# Reviewing a minibinder for sporulation protein YqfC

The binder covered two regions of YqfC, a sporulation protein from Lachnospiraceae: the N-terminal helix, and the edge of a β-sheet with its adjoining acidic turn. All structures and effects on binding here were computed, reflecting how a model judged the interface rather than any measurement.

Target sequence: MQNGLEQAKNHIADSAQIPKDVSMGMPILTITGDSELCVENYRRILEYTSERIRIQTRTGYIKIDGNRLTIIYYSNDDMKIIGKIGTIEYQ

Starting design, 92 residues: MTYEEFVKLFEGYPKTVENAKVFDERIFKRALRKARKPNFVVVYKFKGASEEEVKRVKRIVRRNIDGKSFKVFVFPRENPEGGYDVEVWVVQ

Co-folded model of the target and the binder:
């Protein structure tokens, strides 16, 4: 039986919820080397695998490609990602 | 994922629920120590938080979580009487 942590990880990208707060600020990305990425002021997560995280923000989409990507902290509008970050692309 | 969907994923897990008036780094580190058993959940709740207090909670968690042992989720929920009821879920 899959534990709740694994199910929560599997559901993050599958659950679409559009934030109601249109006064949300611009997305802020704080990158530490190629191993940690904090994102503030995101609207929702569109895709989450160990190789790709795509998110929607006020101004568009951000695609993060890499290896062993894991969201270790998650809230309604910010997150912390660890792993090996290859690229970050504004779309 | 909605709060309701999240809570349902952990419905059968043993949980420790603590109510607090204040959330800071000391309280967060205490939550991490309590959540050491696999599949064990610690939930810190506090009511009546302002928007700034919610942002502070998120910053404290974001700055102090390293991902080696724990995942942390923060849920601020609007209170009809004003402010936010905040839950911090620590999962190993």
């Amino acid at each position: 039986m899959q534990n709740g942590l694994e199910q929560a990880k599997n559901h993050i990208a599958d659950s679409a919820q559009i934030p109601k707060d249109v006064s949300m600020g611009m997305p802020i990305l704080t990158i530490t080397g190629d191993s940690e990425l904090c994102v503030e002021n995101y609207r929702r997560i569109l895709e989450y695998t160990s190789e790709r995280i795509r998110i929607q923000t006020r101004t568009g989409y951000i695609k993060i490609d890499g290896n062993r990507l894991t969201i270790i902290y998650y809230s309604n509008d910010d997150m912390k990602i660890i792993g090996k970050i290859g690229t970050i692309e504004y779309q | 994922m909605t709060y309701e969907e999240f809570v349902k994923l952990f419905e059968g897990y043993p949980k420790t629920v603590e109510n607090a008036k204040v959330f800071d780094e000391r309280i967060f580190k205490r939550a991490l120590r309590k959540a050491r058993k696999p599949n064990f959940v610690v939930v810190y709740k506090f009511k009546g938080a302002s928007e700034e207090e919610v942002k502070r909670v998120k910053r404290i968690v974001r700055r102090n979580i390293d991902g080696k042992s724990f995942k942390v989720f923060v849920f601020p929920r609007e209170n009809p009487e004003g402010g936010y009821d905040v839950e911090v879920w620590v999962v190993q």

At the start, binder strand 3 paired with the target's sheet edge at I72 and Y74. Binder helix 3 reached target E40, D77 and D78, and binder helix 1 lay against the target's helix. Each mutant was made from the best design so far, and edits were carried forward only where stated.

## Y13L

Y13L was a poorer predicted binder than the starting design. Binder Y13, in a loop, had rested on target G4 and hydrogen-bonded to its backbone. The mutant could not be placed reliably, perhaps because leucine has neither the reach nor the hydroxyl of tyrosine.

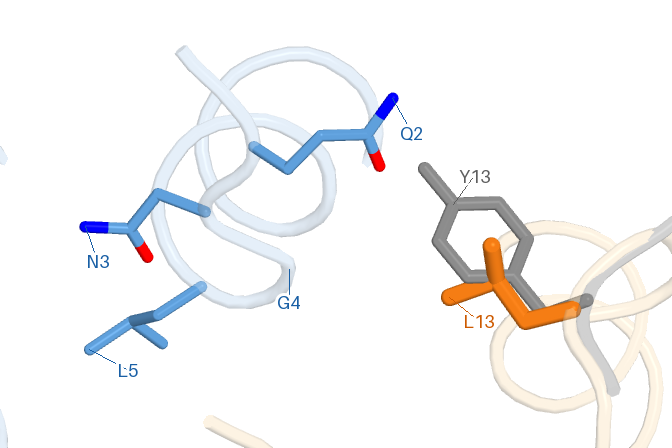
Y13L near target Q2, N3, G4 and L5, with the old side chain gray, the new one orange and target residues blue. Throughout, dashed lines are the polar contacts of just the one model drawn; the text goes by what most predictions agree on, which may be fewer bonds.

## A31L+F46R+K71P

A31L+F46R+K71P gave a far poorer predicted binder, with an uncertain pose. Binder K71 had lain against target L5 and I72, while binder A31 (helix 2) and F46 (strand 2) had no consistent contact. Proline may have distorted strand 3, though the other edits could have disturbed the fold.

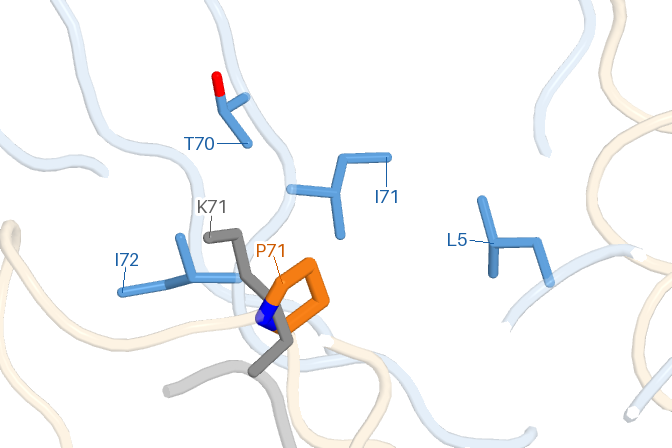
K71P beside target L5, T70, I71 and I72.

## M1Q

With M1Q, the design became a poorer predicted binder. The binder's terminal methionine had only grazed target A8, H11, I12, Q17 and Y74. In a shifted pose, glutamine brushed target I45 and Y74. Such faint contacts did not explain the result.

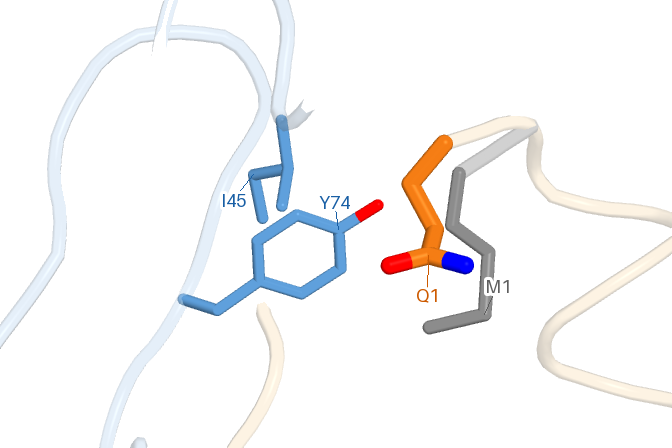
M1Q near target I45 and Y74, with the old binder overlaid on the new pose.

## F10I+V72G+V74L

F10I+V72G+V74L was a poorer predicted binder and had no dependable pose. Binder F10, in helix 1, had touched target G4. Binder V72 and V74 had supplied the backbone pairing, with V74 also against target Y73. Flexible glycine may have loosened that strand, but its effect was not isolated.

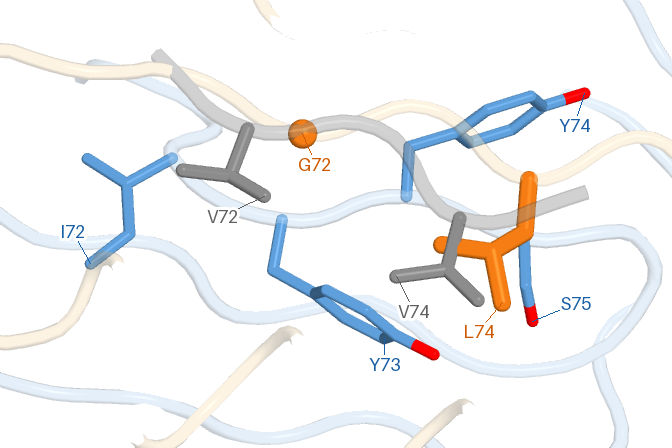
V74L and V72G along target I72, Y73, Y74 and S75.

## I65V+D66S

I65V+D66S produced a far better predicted binder and became the best design so far. In this binder loop, valine kept isoleucine's contact with target I72 and the backbone hydrogen bond to target K80. Binder D66 had skimmed target I72 and I82, whereas serine skimmed only I72. Binder K71 stopped packing against target I72.

These small changes did not account for so large a gain. A smaller side chain, or the removal of a charge beside hydrophobic residues, may have helped the loop settle.

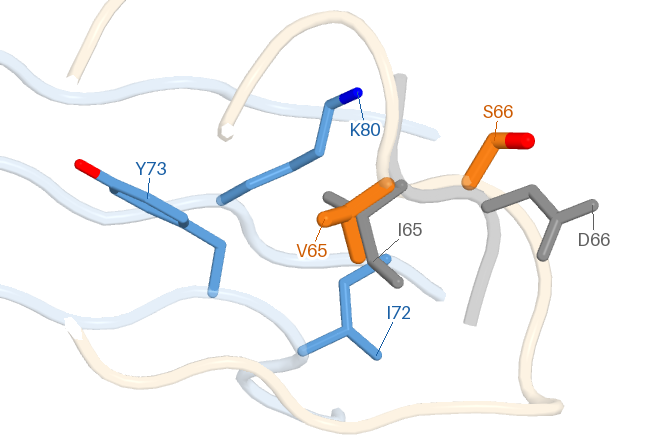
I65V and D66S near target I72, Y73 and K80.

## V65E+P76L

V65E+P76L made a far poorer predicted binder, which could not be positioned with confidence. Binder V65 had sat on target I72, and binder P76, in strand 3, on target N76. Burying a carboxylate against isoleucine was plausibly costly, though losing the rigid proline could also have mattered.

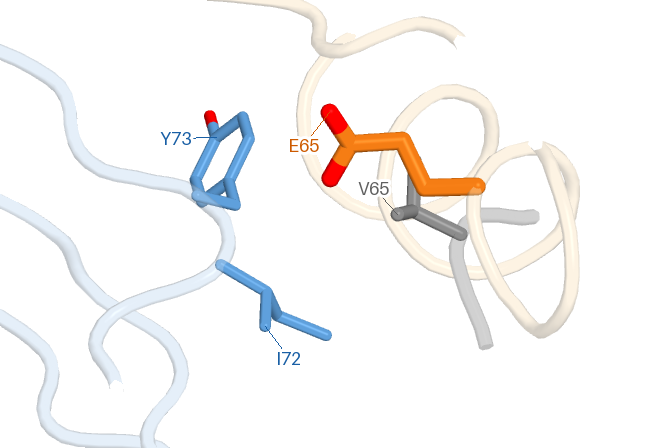
V65E beside target I72 and Y73.

## M1Q+L9P+V65W

The M1Q+L9P+V65W mutant was a poorer predicted binder. Binder M1, L9 and V65 had touched target H11, A8 and I72 respectively, and none of their replacements held a contact. The pose shifted, and binder R62 lost its packing with target C38 and salt bridge to target E40. Proline may have disrupted helix 1, or tryptophan crowded the loop.

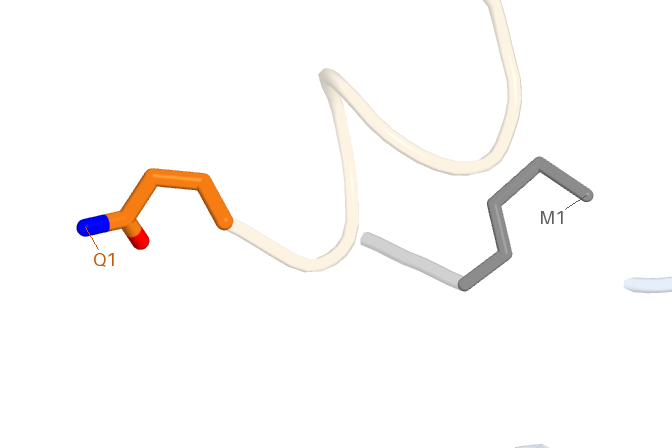
M1Q with the old binder overlaid on the new pose and no target residue near enough to draw.

## Y13N+K58T+G67F

Y13N+K58T+G67F yielded a far poorer predicted binder, without a reliable pose. Binder loop residues Y13 and G67 had made only glancing contacts. Binder K58, in helix 3, had lain across target S75 and D78, hydrogen-bonded to N76 and formed a salt bridge with D77. Short, neutral threonine probably could not serve this acidic turn, although the other edits may have contributed.

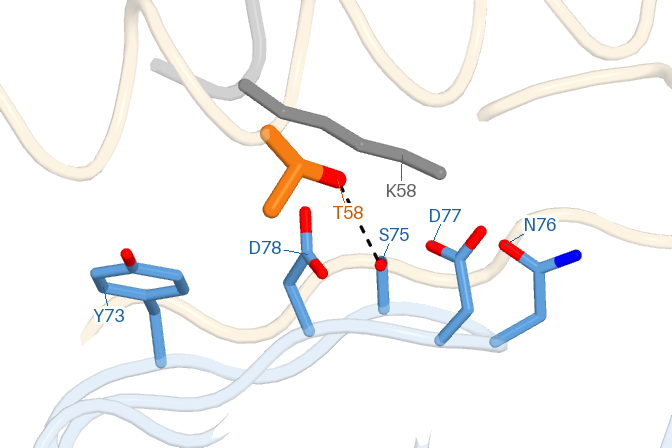
K58T facing target Y73, S75, N76, D77 and D78.

## K71I

K71I was a better predicted binder and was kept alongside I65V+D66S. The lysine in binder strand 3 had only brushed target T70, I71 and I72. Isoleucine nestled against target L5, A8, K9 and I72, bridging helix and sheet. Binder F6 and L9 gained contact with target H11, and binder F10 with target Q7, while binder K58 left target S75. A nonpolar, strand-favoring side chain probably suited this largely hydrophobic patch.

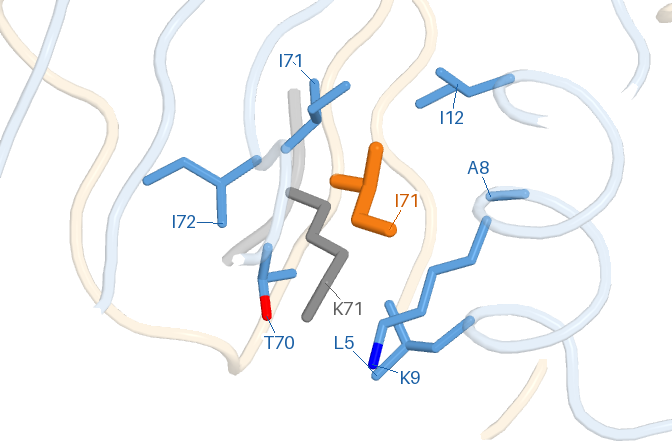
K71I among target L5, A8, K9, I12 and I72.

## V65K

V65K turned the design into a far poorer predicted binder. Binder V65 had covered target I72 and bonded through its backbone to target K80, but the mutant had no trustworthy pose. A long, charged side chain probably fitted badly against isoleucine, and target K80 may have repelled it.

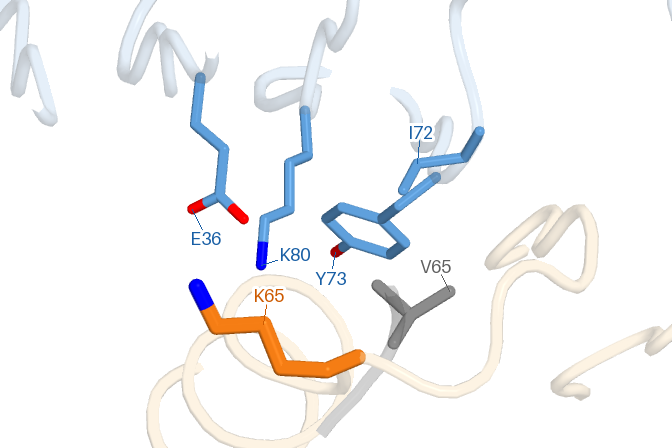
V65K overlaid on the earlier design's pose, near target E36, I72, Y73 and K80.

## F6P+V61S+V91E

F6P+V61S+V91E gave a poorer predicted binder in a shifted pose. Proline lost binder F6's contact with target H11, while binder S61, in helix 3, still met target Y73. In strand 4, binder V91 had pressed on target G4 and A8, but glutamate merely skimmed G4 and L5. Binder F10 and N39 also lost packing, suggesting a looser hold on the target's helix despite added contacts at target Y73 and S75.

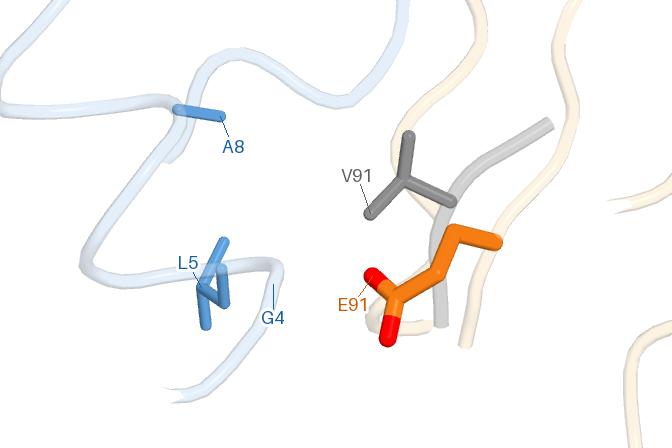
V91E near target G4, L5 and A8.

## M1Q+L9S+K68E

M1Q+L9S+K68E was a better predicted binder, and all three edits were carried forward. Binder L9 had leaned on target Q7 and H11. Serine retained the Q7 contact and added a backbone hydrogen bond to it. Binder loop residue 68 touched target I82 as either lysine or glutamate, and binder residue 1 had no stable contact either way. The new bond may have helped, but no edit could be credited individually.

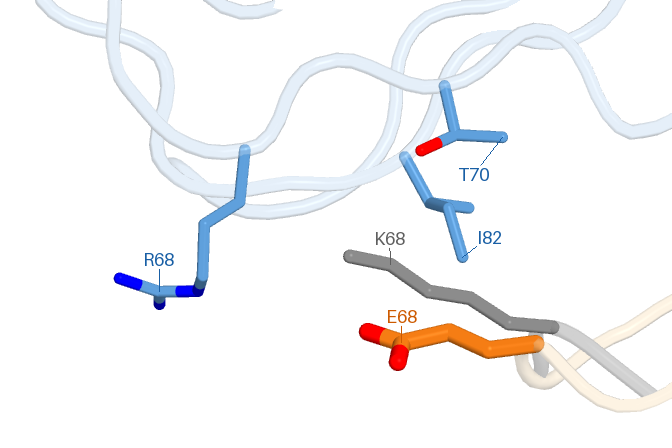
K68E beside target R68, T70 and I82.

## F6M+F70L+F73D

F6M+F70L+F73D resulted in a far poorer predicted binder whose placement was uncertain. Binder F73, in strand 3, had sat among target A8, H11, I12 and Y74. Binder F6 had met target H11, and binder F70 had only grazed the target. Aspartate in place of the well-surrounded ring seemed the likeliest cause, but was not tested alone.

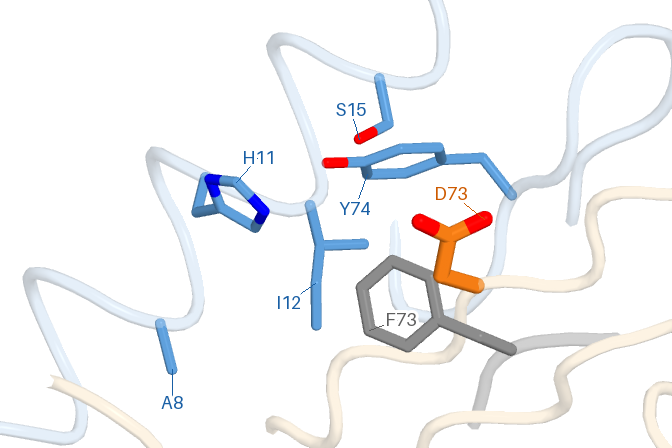
F73D among target A8, H11, I12, S15 and Y74.

## R62K+V74I+V91P

With R62K+V74I+V91P, the design was a far poorer predicted binder. In helix 3, lysine kept binder R62's salt bridge to target D78 but lost the one to E40, along with packing against target C38, E40 and K80. Binder I74 preserved valine's contacts, whereas binder P91 left target G4 and A8. The pose moved, and binder S9 and Y13 lost hydrogen bonds. Arginine's broad guanidinium group may be needed to span both acids, though proline could share the blame.

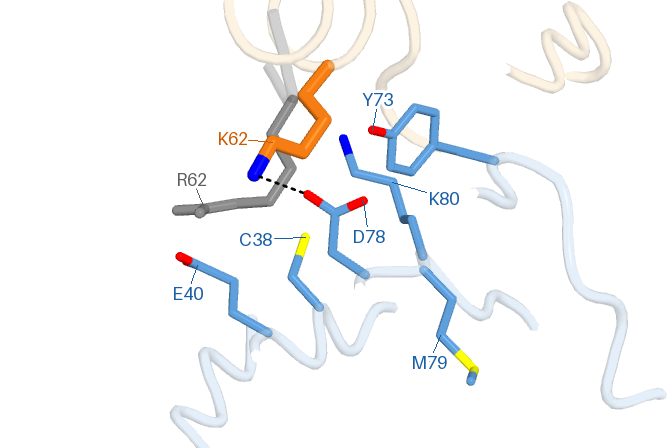
R62K facing target C38, E40, Y73, D78 and K80.

## F10I+I71R

F10I+I71R made a poorer predicted binder. Isoleucine lost binder F10's contacts with target Q7 and A8. Arginine gave up binder I71's hold on the target's helix and only brushed the sheet edge. The pose shifted, bringing binder Y3 onto target Y48 and Y74. Both edits plausibly loosened packing around the helix.

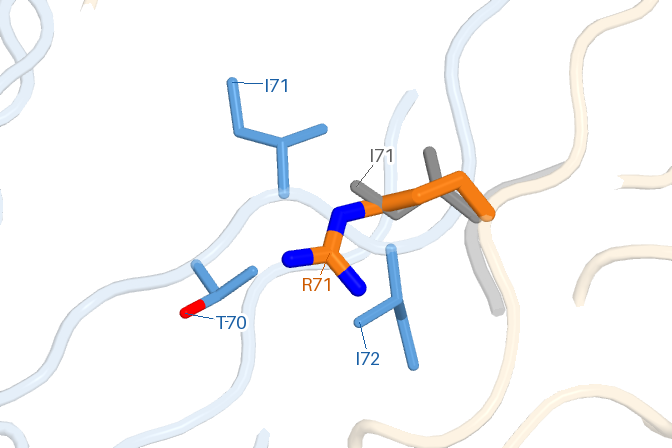
I71R near target T70, I71 and I72, with the old binder overlaid on the new pose.

## F10G+N39D+I71K

The F10G+N39D+I71K mutant was a far poorer predicted binder. Binder G10 no longer reached target Q7 or A8. In strand 2, aspartate lost binder N39's contact with target N3 and hydrogen bond to the G4 backbone. Binder K71 touched target L5, T70 and I72 but missed A8 and K9. New contacts in the shifted pose, including binder W89 on target H11, apparently did not compensate.

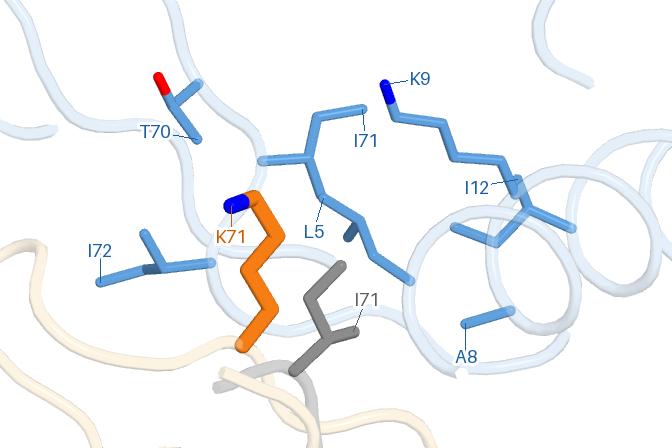
I71K near target L5, A8, K9, T70 and I72.

## F10V

F10V gave a poorer predicted binder. Binder F10 had rested against target Q7 and A8, while valine made no lasting contact. Binder S9 also lost its hydrogen bond to target Q7, and binder R62 its packing with target K80. This suggested that the ring's reach mattered, consistent with the mutants carrying isoleucine or glycine here.

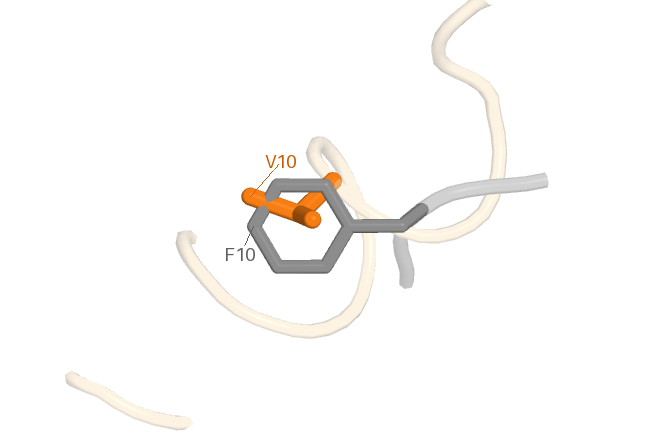
F10V with the old binder overlaid on the new pose and no target residue close enough to show.

## S9G+R63E+V74E

S9G+R63E+V74E was a far poorer predicted binder. Binder G9 kept the backbone bond to target Q7 but not the packing, and R63E removed a faint contact between helix 3 and target K80. Binder E74 maintained strand pairing but traded packing against target Y73 for a hydrogen bond. Binder K58 lost contacts with target N76 and D78. Added negative charge near the acidic turn may have been unfavorable.

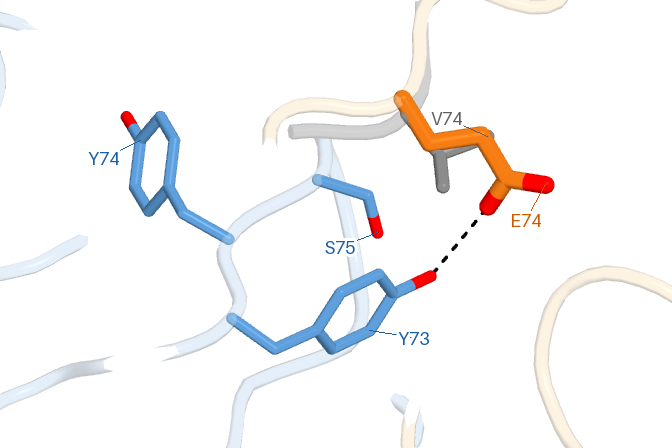
V74E beside target Y73, Y74 and S75.

## E5Q+Y13N+P76T

E5Q+Y13N+P76T produced a far poorer predicted binder in a different pose. Asparagine lost binder Y13's contacts with target M1, Q2 and G4, and binder residue 5, in helix 1, remained marginal. Binder P76 had touched target N76, whereas threonine hydrogen-bonded to target I31, T32 and G33. Replacing proline frees a backbone amide, which may have encouraged this alternative pairing.

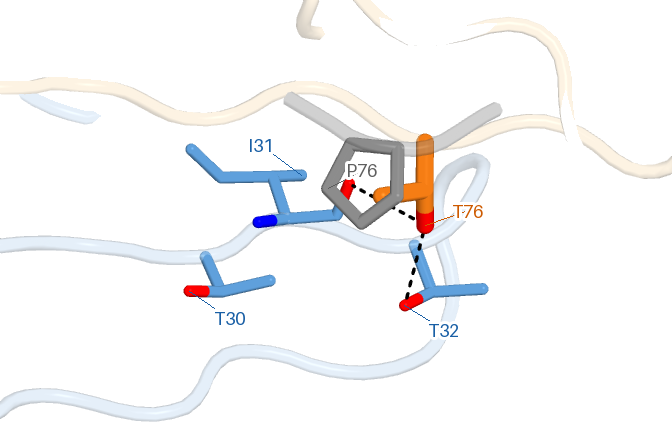
P76T near target T30, I31 and T32, with the old binder overlaid on the new pose.

## The design with M1Q+L9S+I65V+D66S+K68E+K71I

The best design overall carried these six edits. It was a far better predicted binder than the start, with a confidently modelled interface.

Final sequence: QTYEEFVKSFEGYPKTVENAKVFDERIFKRALRKARKPNFVVVYKFKGASEEEVKRVKRIVRRNVSGESFIVFVFPRENPEGGYDVEVWVVQ

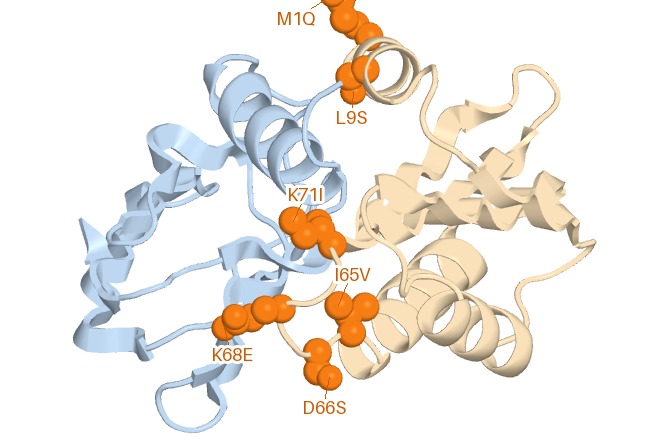
The final complex, with the target pale blue, the binder pale orange and side chains that differ from the start as orange spheres.

## What YqfC wanted from a binder

The predictions favored a binder that held the sheet edge and the N-terminal helix together. Binder V72 and V74 provided backbone pairing, while nonpolar binder I71 and aromatic F73 filled the space between the target's helix and sheet. Isoleucine at binder position 71 was the only gain isolated by a single edit.

Along the target's helix and N-terminus, the predictions favored aromatic binder F10 and Y13, each supported by a single-edit comparison, with binder F6, S9, N39 and V91 adding contacts. Against target E40, D77 and D78, they favored the long, positive side chains of binder K58 and R62, although that evidence came from combined edits. Beside target I72, compact, nonpolar binder V65 fared best.

The predictions argued against charge at binder positions 65 and 71 and smaller side chains at 10 and 13. Less directly, they discouraged bulk at binder position 65, acids at 73 and 74, replacing binder P76, and introducing proline or glycine into helix 1 or the pairing strand.